Mutational analysis of a nanobody designed against a phage integrase family protein

The target was a phage integrase family protein from Pseudomonadota, possibly a single domain of it.

Target sequence: MALTDIKIRQARAASKPIKLADSNGLYIEVKPNGSKLWRYRYRIAGKENVFAIGEYPKVSLHAARLARDNARALVRKGTHPAQARRREIAQTVEEAREPLKPSLTNGSTRRRDSGCPATTLRYPA

Starting nanobody, numbered sequentially rather than by an antibody scheme: QVQLVESGGGLVQAEGSLRLSCLVSGDVSIDGPMGWYRQAPGKQREFVARIALFLPPSYADSVRGRFTISKDNSKKTLYLQMGSLQPEDTAVYYCRLRSDNSYWGQGTQVTVSS

Predicted complex (target, then binder):
């Protein structure tokens, strides 16, 4: 049962959060305060985990599905999506702090970032 | 073997538009950030746009508002929609996938005439 924007916009929770499933582990959690949060449920080594993708509507249905697909690919390799997201934040900060400089055509590769930066991700669509 | 093959380049008049494609082939999922880079004659390769796994897309200041990066996971294809093209956008455009390794395409030429 695939979600639609109409179904998401109309969803309301009373006293407890509700979950509306899309596909392949993606769902949206609708909280009583009106927040609508994209989640991706997955397993690594037999343990169930939940990855927080972001909040609707900043993260659109299409963007959430893309993030879910990216997360699934990581999970197939045994990588937790939150870990990869932390690495992305670190890489983005490095690019912003070090604007493009002239370098040799065969330019040296920067040292790779650690795999686990400790930052909160936001993923607008 | 992983291959990135760019297409969609060509000659276009200033203020024109082009759409570049980058097909990822081989036994790999698109599980890392992807991006477009470009190298004009006599210049260093420079960043153009990046689409992350979980962050919003990023653009070089020189192309912000004119270029749009997107990805279709089912087709394993990265796109760059280029609008309002100017002669200074003339370059070879390269696709990049940052997985466990950094993979590059061989490039596609974009030439913008006035």
């Amino acid at each position: 049962m695939a979600l639609t924007d109409i179904k998401i916009r109309q969803a309301r929770a009373a006293s407890k959060p509700i979950k509306l499933a899309d596909s392949n582990g993606l769902y949206i959690e609708v909280k009583p305060n009106g927040s609508k949060l994209w989640r991706y449920r997955y397993r690594i080594a037999g343990k169930e985990n939940v990855f927080a993708i972001g909040e609707y509507p900043k993260v659109s249905l299409h963007a959430a599905r893309l993030a879910r697909d990216n997360a699934r690919a990581l999970v197939r390799k045994g990588t937790h999506p939150a870990q990869a997201r932390r690495r992305e934040i670190a890489q983005t900060v490095e690019e912003a702090r070090e604007p493009l400089k002239p370098s040799l055509t065969n330019g040296s590769t920067r040292r790779r970032d650690s795999g686990c930066p400790a930052t909160t991700l936001r993923y607008p669509a | 073997q992983v291959q990135l093959v760019e297409s969609g380049g060509g000659l276009v008049q200033a203020e024109g538009s082009l759409r570049l494609s980058c097909l990822v082939s081989g036994d790999v999922s698109i599980d890392g950030p992807m991006g477009w880079y470009r190298q004009a004659p006599g210049k260093q390769r420079e960043f153009v746009a990046r689409i992350a796994l979980f962050l919003p897309p990023s653009y070089a200041d020189s192309v912000r508002g004119r270029f749009t990066i997107s990805k279709d996971n089912s087709k394993k294809t990265l796109y760059l929609q280029m609008g309002s093209l100017q002669p200074e956008d003339t370059a070879v455009y390269y696709c990049r996938l940052r997985s466990d390794n950094s993979y590059w395409g061989q490039g596609t030429q974009v030439t913008v005439s006035s």

All structures and outcomes described here were computed, and none was tested by experiment.

The first variant, D31E/F54K, ranked far lower than the starting design and could not be placed reliably on the target. In the parent, D31 of CDR1 formed a salt bridge with target K77. F54 of CDR2 lay in a largely nonpolar pocket formed by target F51, A67, N70, A71, L74, P81 and R85. Glutamate kept the charge at 31, so burying a lysine was the likelier problem, although the two mutations were not separated.

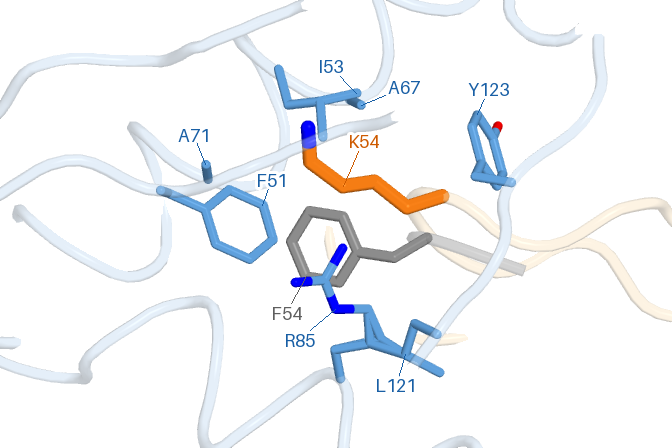
F54K laid onto the parent's pose near target F51, A67, A71 and R85, with the old side chain gray, the new one orange and target residues blue. Dashes in these pictures mark polar contacts in a single prediction; the text follows the consensus of the predictions, so the two can differ.

L55F, in CDR2, was computed to be unfavorable. The leucine had rested against E88 and I89 on a target helix. Phenylalanine is also hydrophobic but larger and more rigid, and with no dependable pose for the variant, the cause remained uncertain.

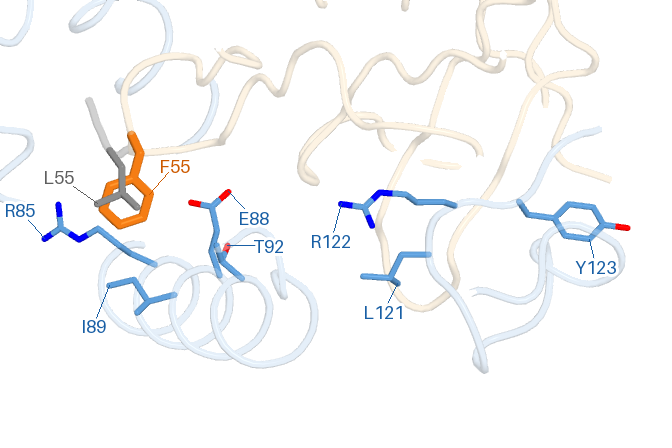
L55F with target R85, E88, I89 and T92.

The neighboring CDR2 mutation P56V was predicted to be harmless but brought no gain. Neither proline nor valine made lasting contact with the target. The pose moved and nanobody R96 acquired a salt bridge with target E98, but the parent was retained.

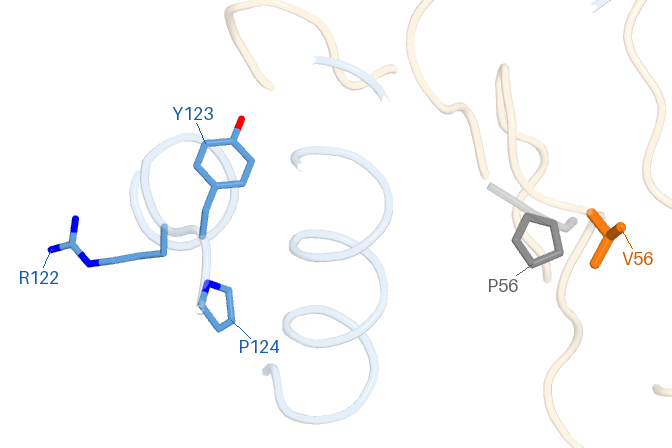
P56V with target R122, Y123 and P124.

D31N/L55F ranked level with the parent. The neutral N31 gave up the salt bridge to target K77 and lay against A73, while F55, in a shifted pose, contacted target R85 as well as E88 and I89. A ring could therefore be accommodated at 55 in some settings, and the salt bridge was not indispensable. The pair was not carried forward.

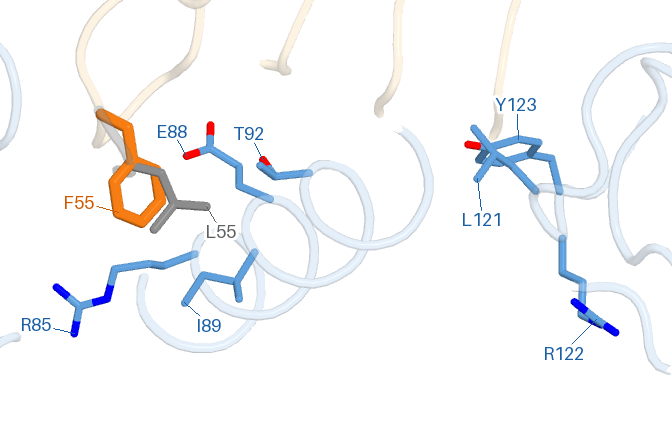
L55F, from the D31N/L55F variant, with target R85, E88 and I89.

A large predicted loss followed from L55W/R98T, for which no reliable complex emerged. Tryptophan added bulk where leucine had met target E88 and I89. Threonine removed the CDR3 arginine that had lain along target Q91 and paired with E95, and it has neither that reach nor that charge. Either mutation could have been responsible.

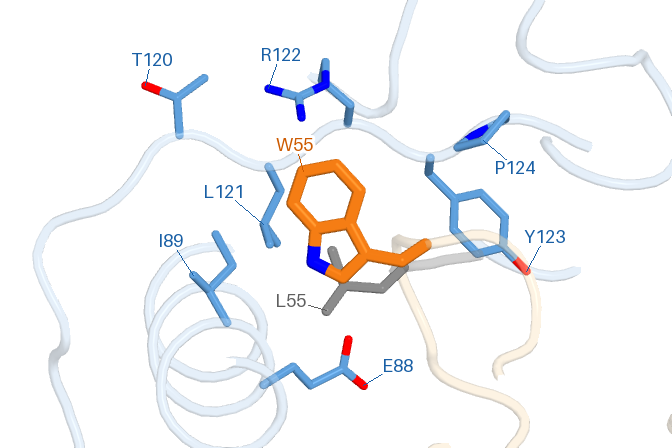
L55W laid onto the parent's pose near target E88, I89 and L121.

F54Q/L55Y came out far behind in the prediction, again without a settled pose. It put a polar amide into the pocket around target F51, A71 and L74, and a large ring beside target E88 and I89. Both changes plausibly disturbed the packing of CDR2.

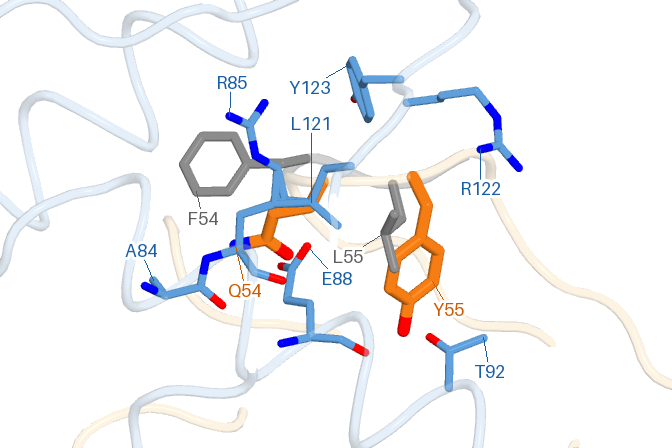
F54Q/L55Y laid onto the parent's pose near target A84, R85, E88 and T92.

F54S/D100Y also ranked far lower and had no well-defined position on the target. D100 of CDR3 had made no consistent contact, whereas serine would leave most of the F54 pocket empty. Suspicion thus fell on position 54, where all three polar replacements had accompanied large losses, though each came with a second mutation.

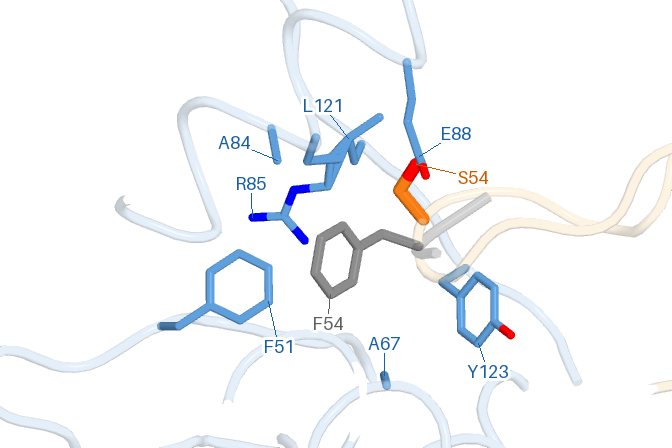
F54S laid onto the parent's pose near target F51, A67, R85 and E88.

I30L/S99G produced a predicted gain and became the new parent. I30 in CDR1 had only grazed target N70, and neither L30 nor the old or new residue at CDR3 position 99 held a steady contact. The pose shifted, perhaps through altered loop shape, but the contacts did not explain the gain.

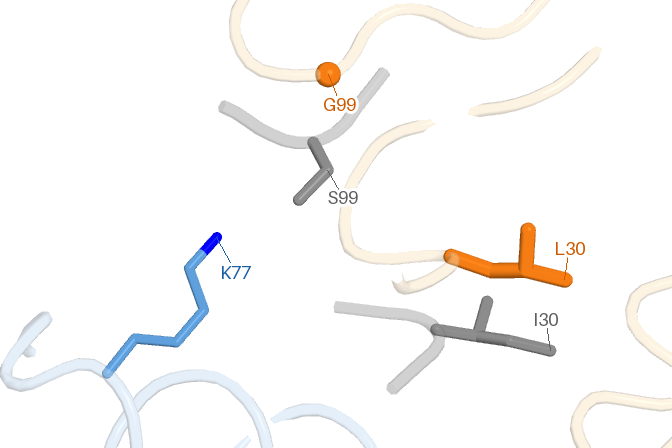
I30L/S99G, with target K77 drawn.

On this background, F54M was computed to be neutral. Methionine kept the packing with target F51, N70, A71, L74 and R85 and the backbone hydrogen bond to E88, trading A67 and P81 for A84 and E88. As the pose adjusted, nanobody L53 and L55 gained contacts, while P33 left target E88. The pocket appeared to need hydrophobic bulk more than aromaticity. The parent kept F54.

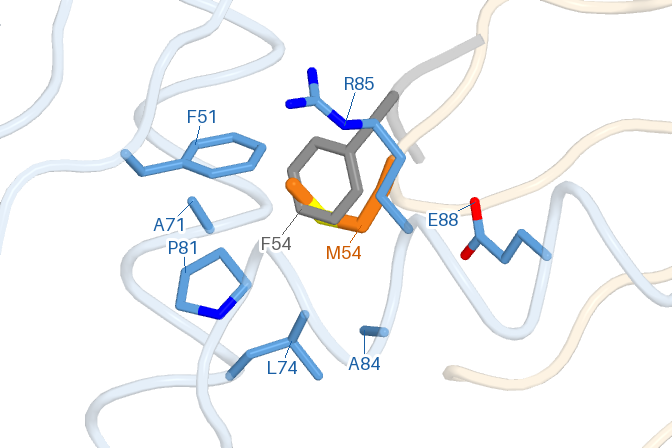
F54M with target F51, A71, L74, A84, R85 and E88.

L53F, also in CDR2, was predicted to be very harmful, leaving no trustworthy pose. L53 had fitted against target N70 and E88 and hydrogen bonded to both through its backbone. Phenylalanine has the same backbone groups, so the ring may have held the loop too far out to use them.

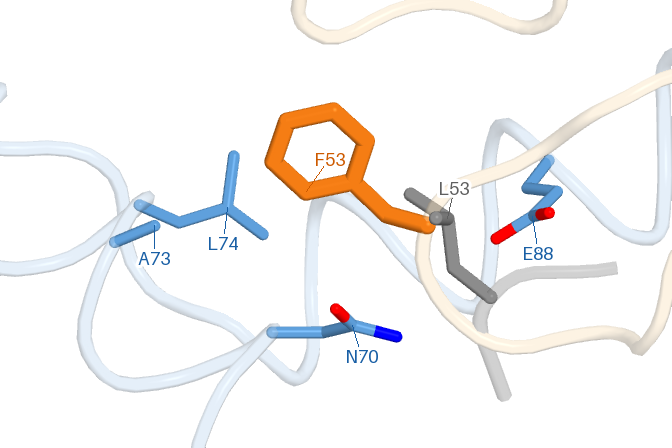
L53F with target N70, A73, L74 and E88.

P56F came out ahead in the prediction and was carried forward. Where proline had made no lasting contact, the ring reached target loop residues K58 and V59, along with L121. In the shifted pose, nanobody L53 gained target L74 and R98 packed against E95, while L55 lost I89. Since valine had brought no gain in the earlier parent, the benefit probably came from a side chain large enough to reach this additional nonpolar surface.

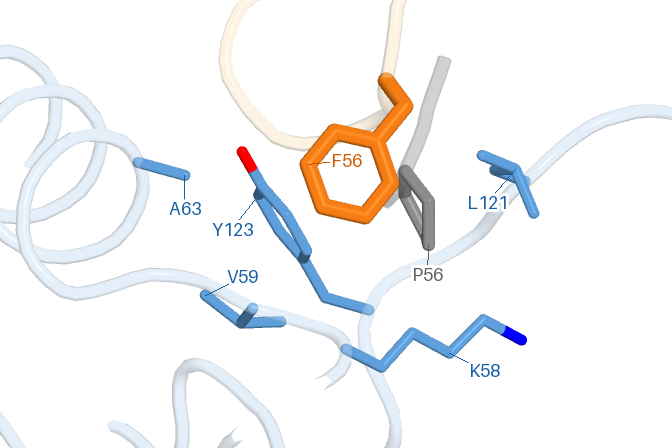
P56F with target K58, V59 and L121.

The CDR1 mutation P33R ranked lower than the new parent. Proline had contacted target Q91. Arginine kept this contact and added packing with E88, a hydrogen bond to T92 and a salt bridge with E95. However, the pose moved and nanobody R96 lost its salt bridge to target E98. The new contacts may not have repaid the loss of proline's rigidity or the added positive charge near E95, which other arginines already served.

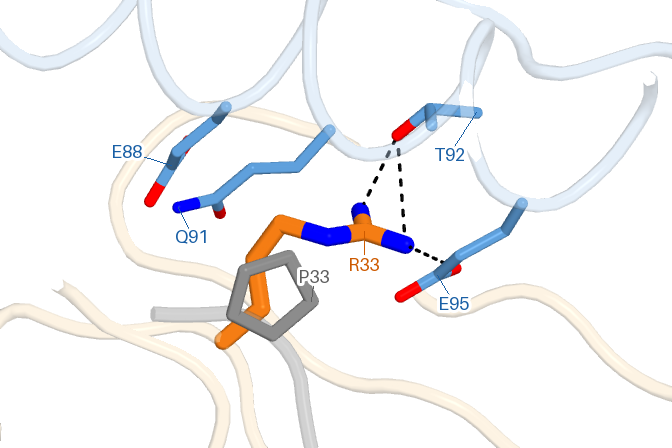
P33R with target E88, Q91, T92 and E95.

Tested in the parent containing F56, L55F gave a large predicted loss. Leucine had packed against target E88, and the variant found no reliable pose. Phenylalanine had now fared badly twice on its own and been tolerated only with D31N, suggesting that its fit depended on the surrounding sequence.

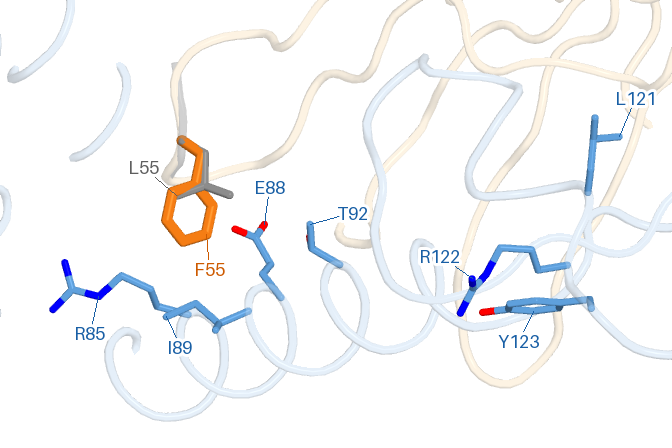
L55F in the F56 background, with target R85, E88, I89 and T92.

R96Y/N101L, in CDR3, was computed to be unfavorable. R96 had packed against target E95 and formed salt bridges with E95 and E98. Tyrosine offered a hydrogen bond to E95 and packing with target L100, which nanobody R98 also reached as the pose changed. Position 101 made no steady contact either way. Lost charge pairing beside an acidic surface was a plausible, but not isolated, cause.

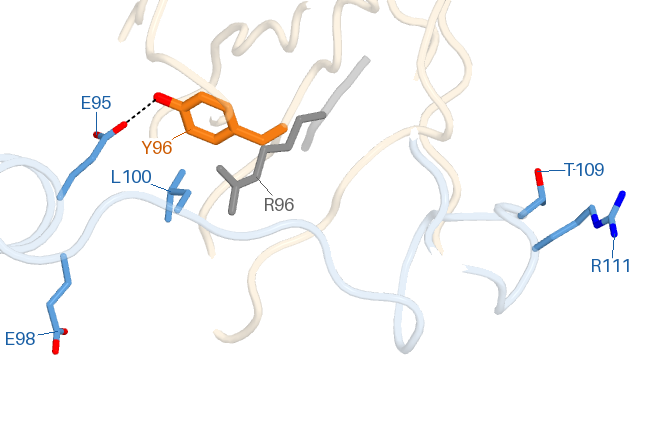
R96Y with target E95, E98 and L100.

Y103S, at the end of CDR3, came out behind in the prediction, although neither residue engaged the target consistently. The pose shifted, separating nanobody P33 from target Q91 and R96 from E95 and E98, while nanobody D100 gained a salt bridge with target K77. The tyrosine may have acted indirectly by supporting the loop.

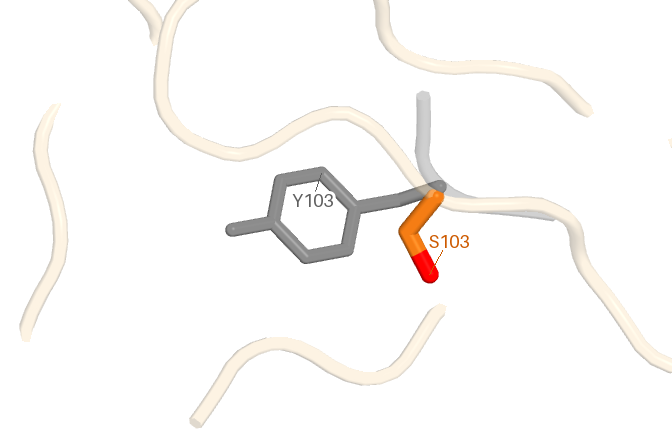
Y103S, with the parent laid onto the new pose and no target residue close enough to be drawn.

D31T/L55V was predicted to be harmful. D31 had packed against target L74 and paired with K77, whereas threonine made only a hydrogen bond to K77. The shorter V55 left target E88 for R122. In the altered pose, nanobody P33 lost target Q91 and R96 lost E98. The cost could not be assigned to either mutation alone.

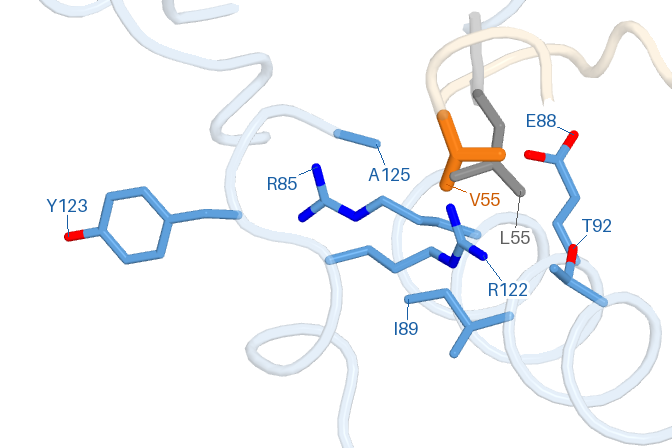
L55V with target E88, I89 and R122.

G32H/S102D likewise ranked lower. CDR1 position 32 exchanged a glancing contact with target Q91 for one with R87, and CDR3 position 102 stayed clear of the target. The pose moved and nanobody F56 lost target L121, but these small differences offered no clear explanation.

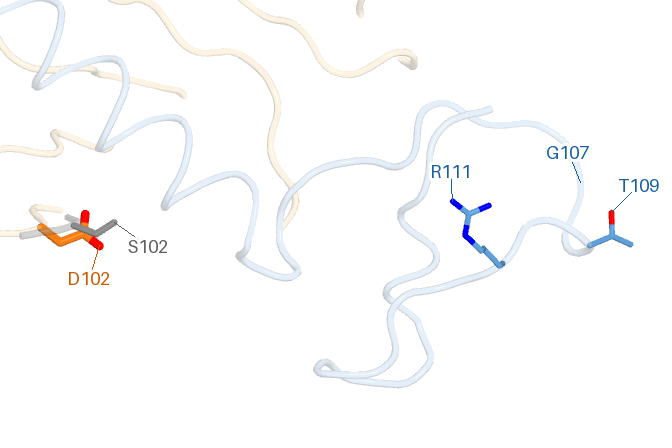
S102D with target G107, T109 and R111.

The reversion G99S left the ranking essentially unchanged and was not adopted. Glycine had brushed target Q91, and serine brushed both R87 and Q91. Nanobody F56 again lost target L121 in a shifted pose, here at no evident cost. Glycine was thus dispensable in this background, hinting that I30L had mattered more in the earlier pair.

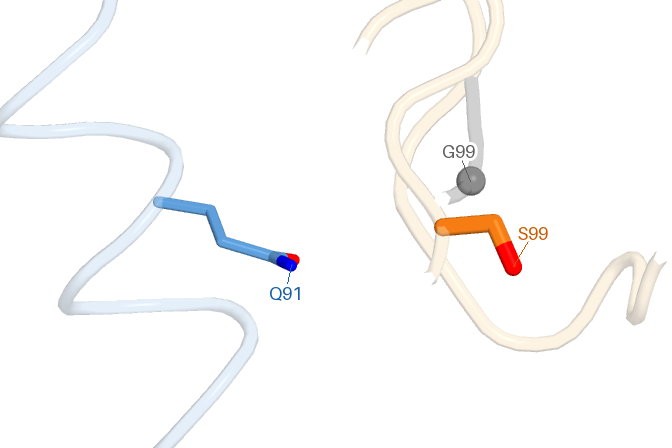
G99S with target Q91.

S58K, in CDR2, was computed to be favorable and was kept. Serine had only skimmed target T119, and lysine only skimmed A96. With the shift in pose, however, nanobody P33 and L55 both packed against target T92, and R98 hydrogen bonded to the backbone of target Q91, although R96 lost its salt bridge to E98. The gain probably reflected better seating along the helix rather than a direct interaction of the lysine.

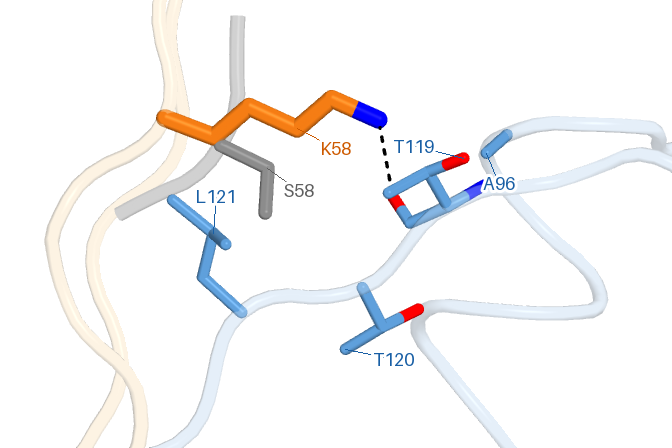
S58K with target A96, T119, T120 and L121.

The best design overall carried I30L/P56F/S58K/S99G. It ranked far higher than the starting nanobody, and its interface was predicted with confidence.

Final sequence: QVQLVESGGGLVQAEGSLRLSCLVSGDVSLDGPMGWYRQAPGKQREFVARIALFLFPKYADSVRGRFTISKDNSKKTLYLQMGSLQPEDTAVYYCRLRGDNSYWGQGTQVTVSS

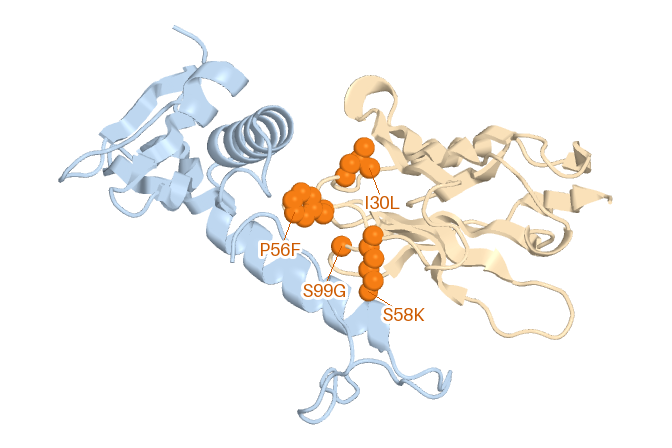
The final complex, with the target pale blue, the nanobody pale orange and the side chains that differ from the start shown as orange spheres.

Taken together, the predictions favored a hydrophobic CDR2 set against the target's helices. Nanobody position 54 called for a large nonpolar side chain, phenylalanine or methionine, in the pocket around target F51, A71 and L74. Leucine was preferred on either side: L53 against target N70 and L74, with backbone hydrogen bonds to N70 and E88, and L55 against target E88 and T92. Phenylalanine at 56 extended the interface to target K58 and V59.

Around this core, the favored design matched the target's charges. Nanobody D31 paired with target K77, and R98 with target E94 and E95. Nanobody P33 and R50 packed against target T92, and the backbone of G99 hydrogen bonded to target Q91. L30 and K58 of the nanobody were best retained, although any benefit appeared indirect.

The predictions argued against polar residues at 54, phenylalanine at 53, arginine at 33, truncation of Y103 and, in most settings, aromatic residues at 55. Removing R96 or R98 also accompanied losses, though only in double mutants. Added contacts did not by themselves ensure a predicted gain, and the favorable mutations all left nanobody positions 53 to 55 intact.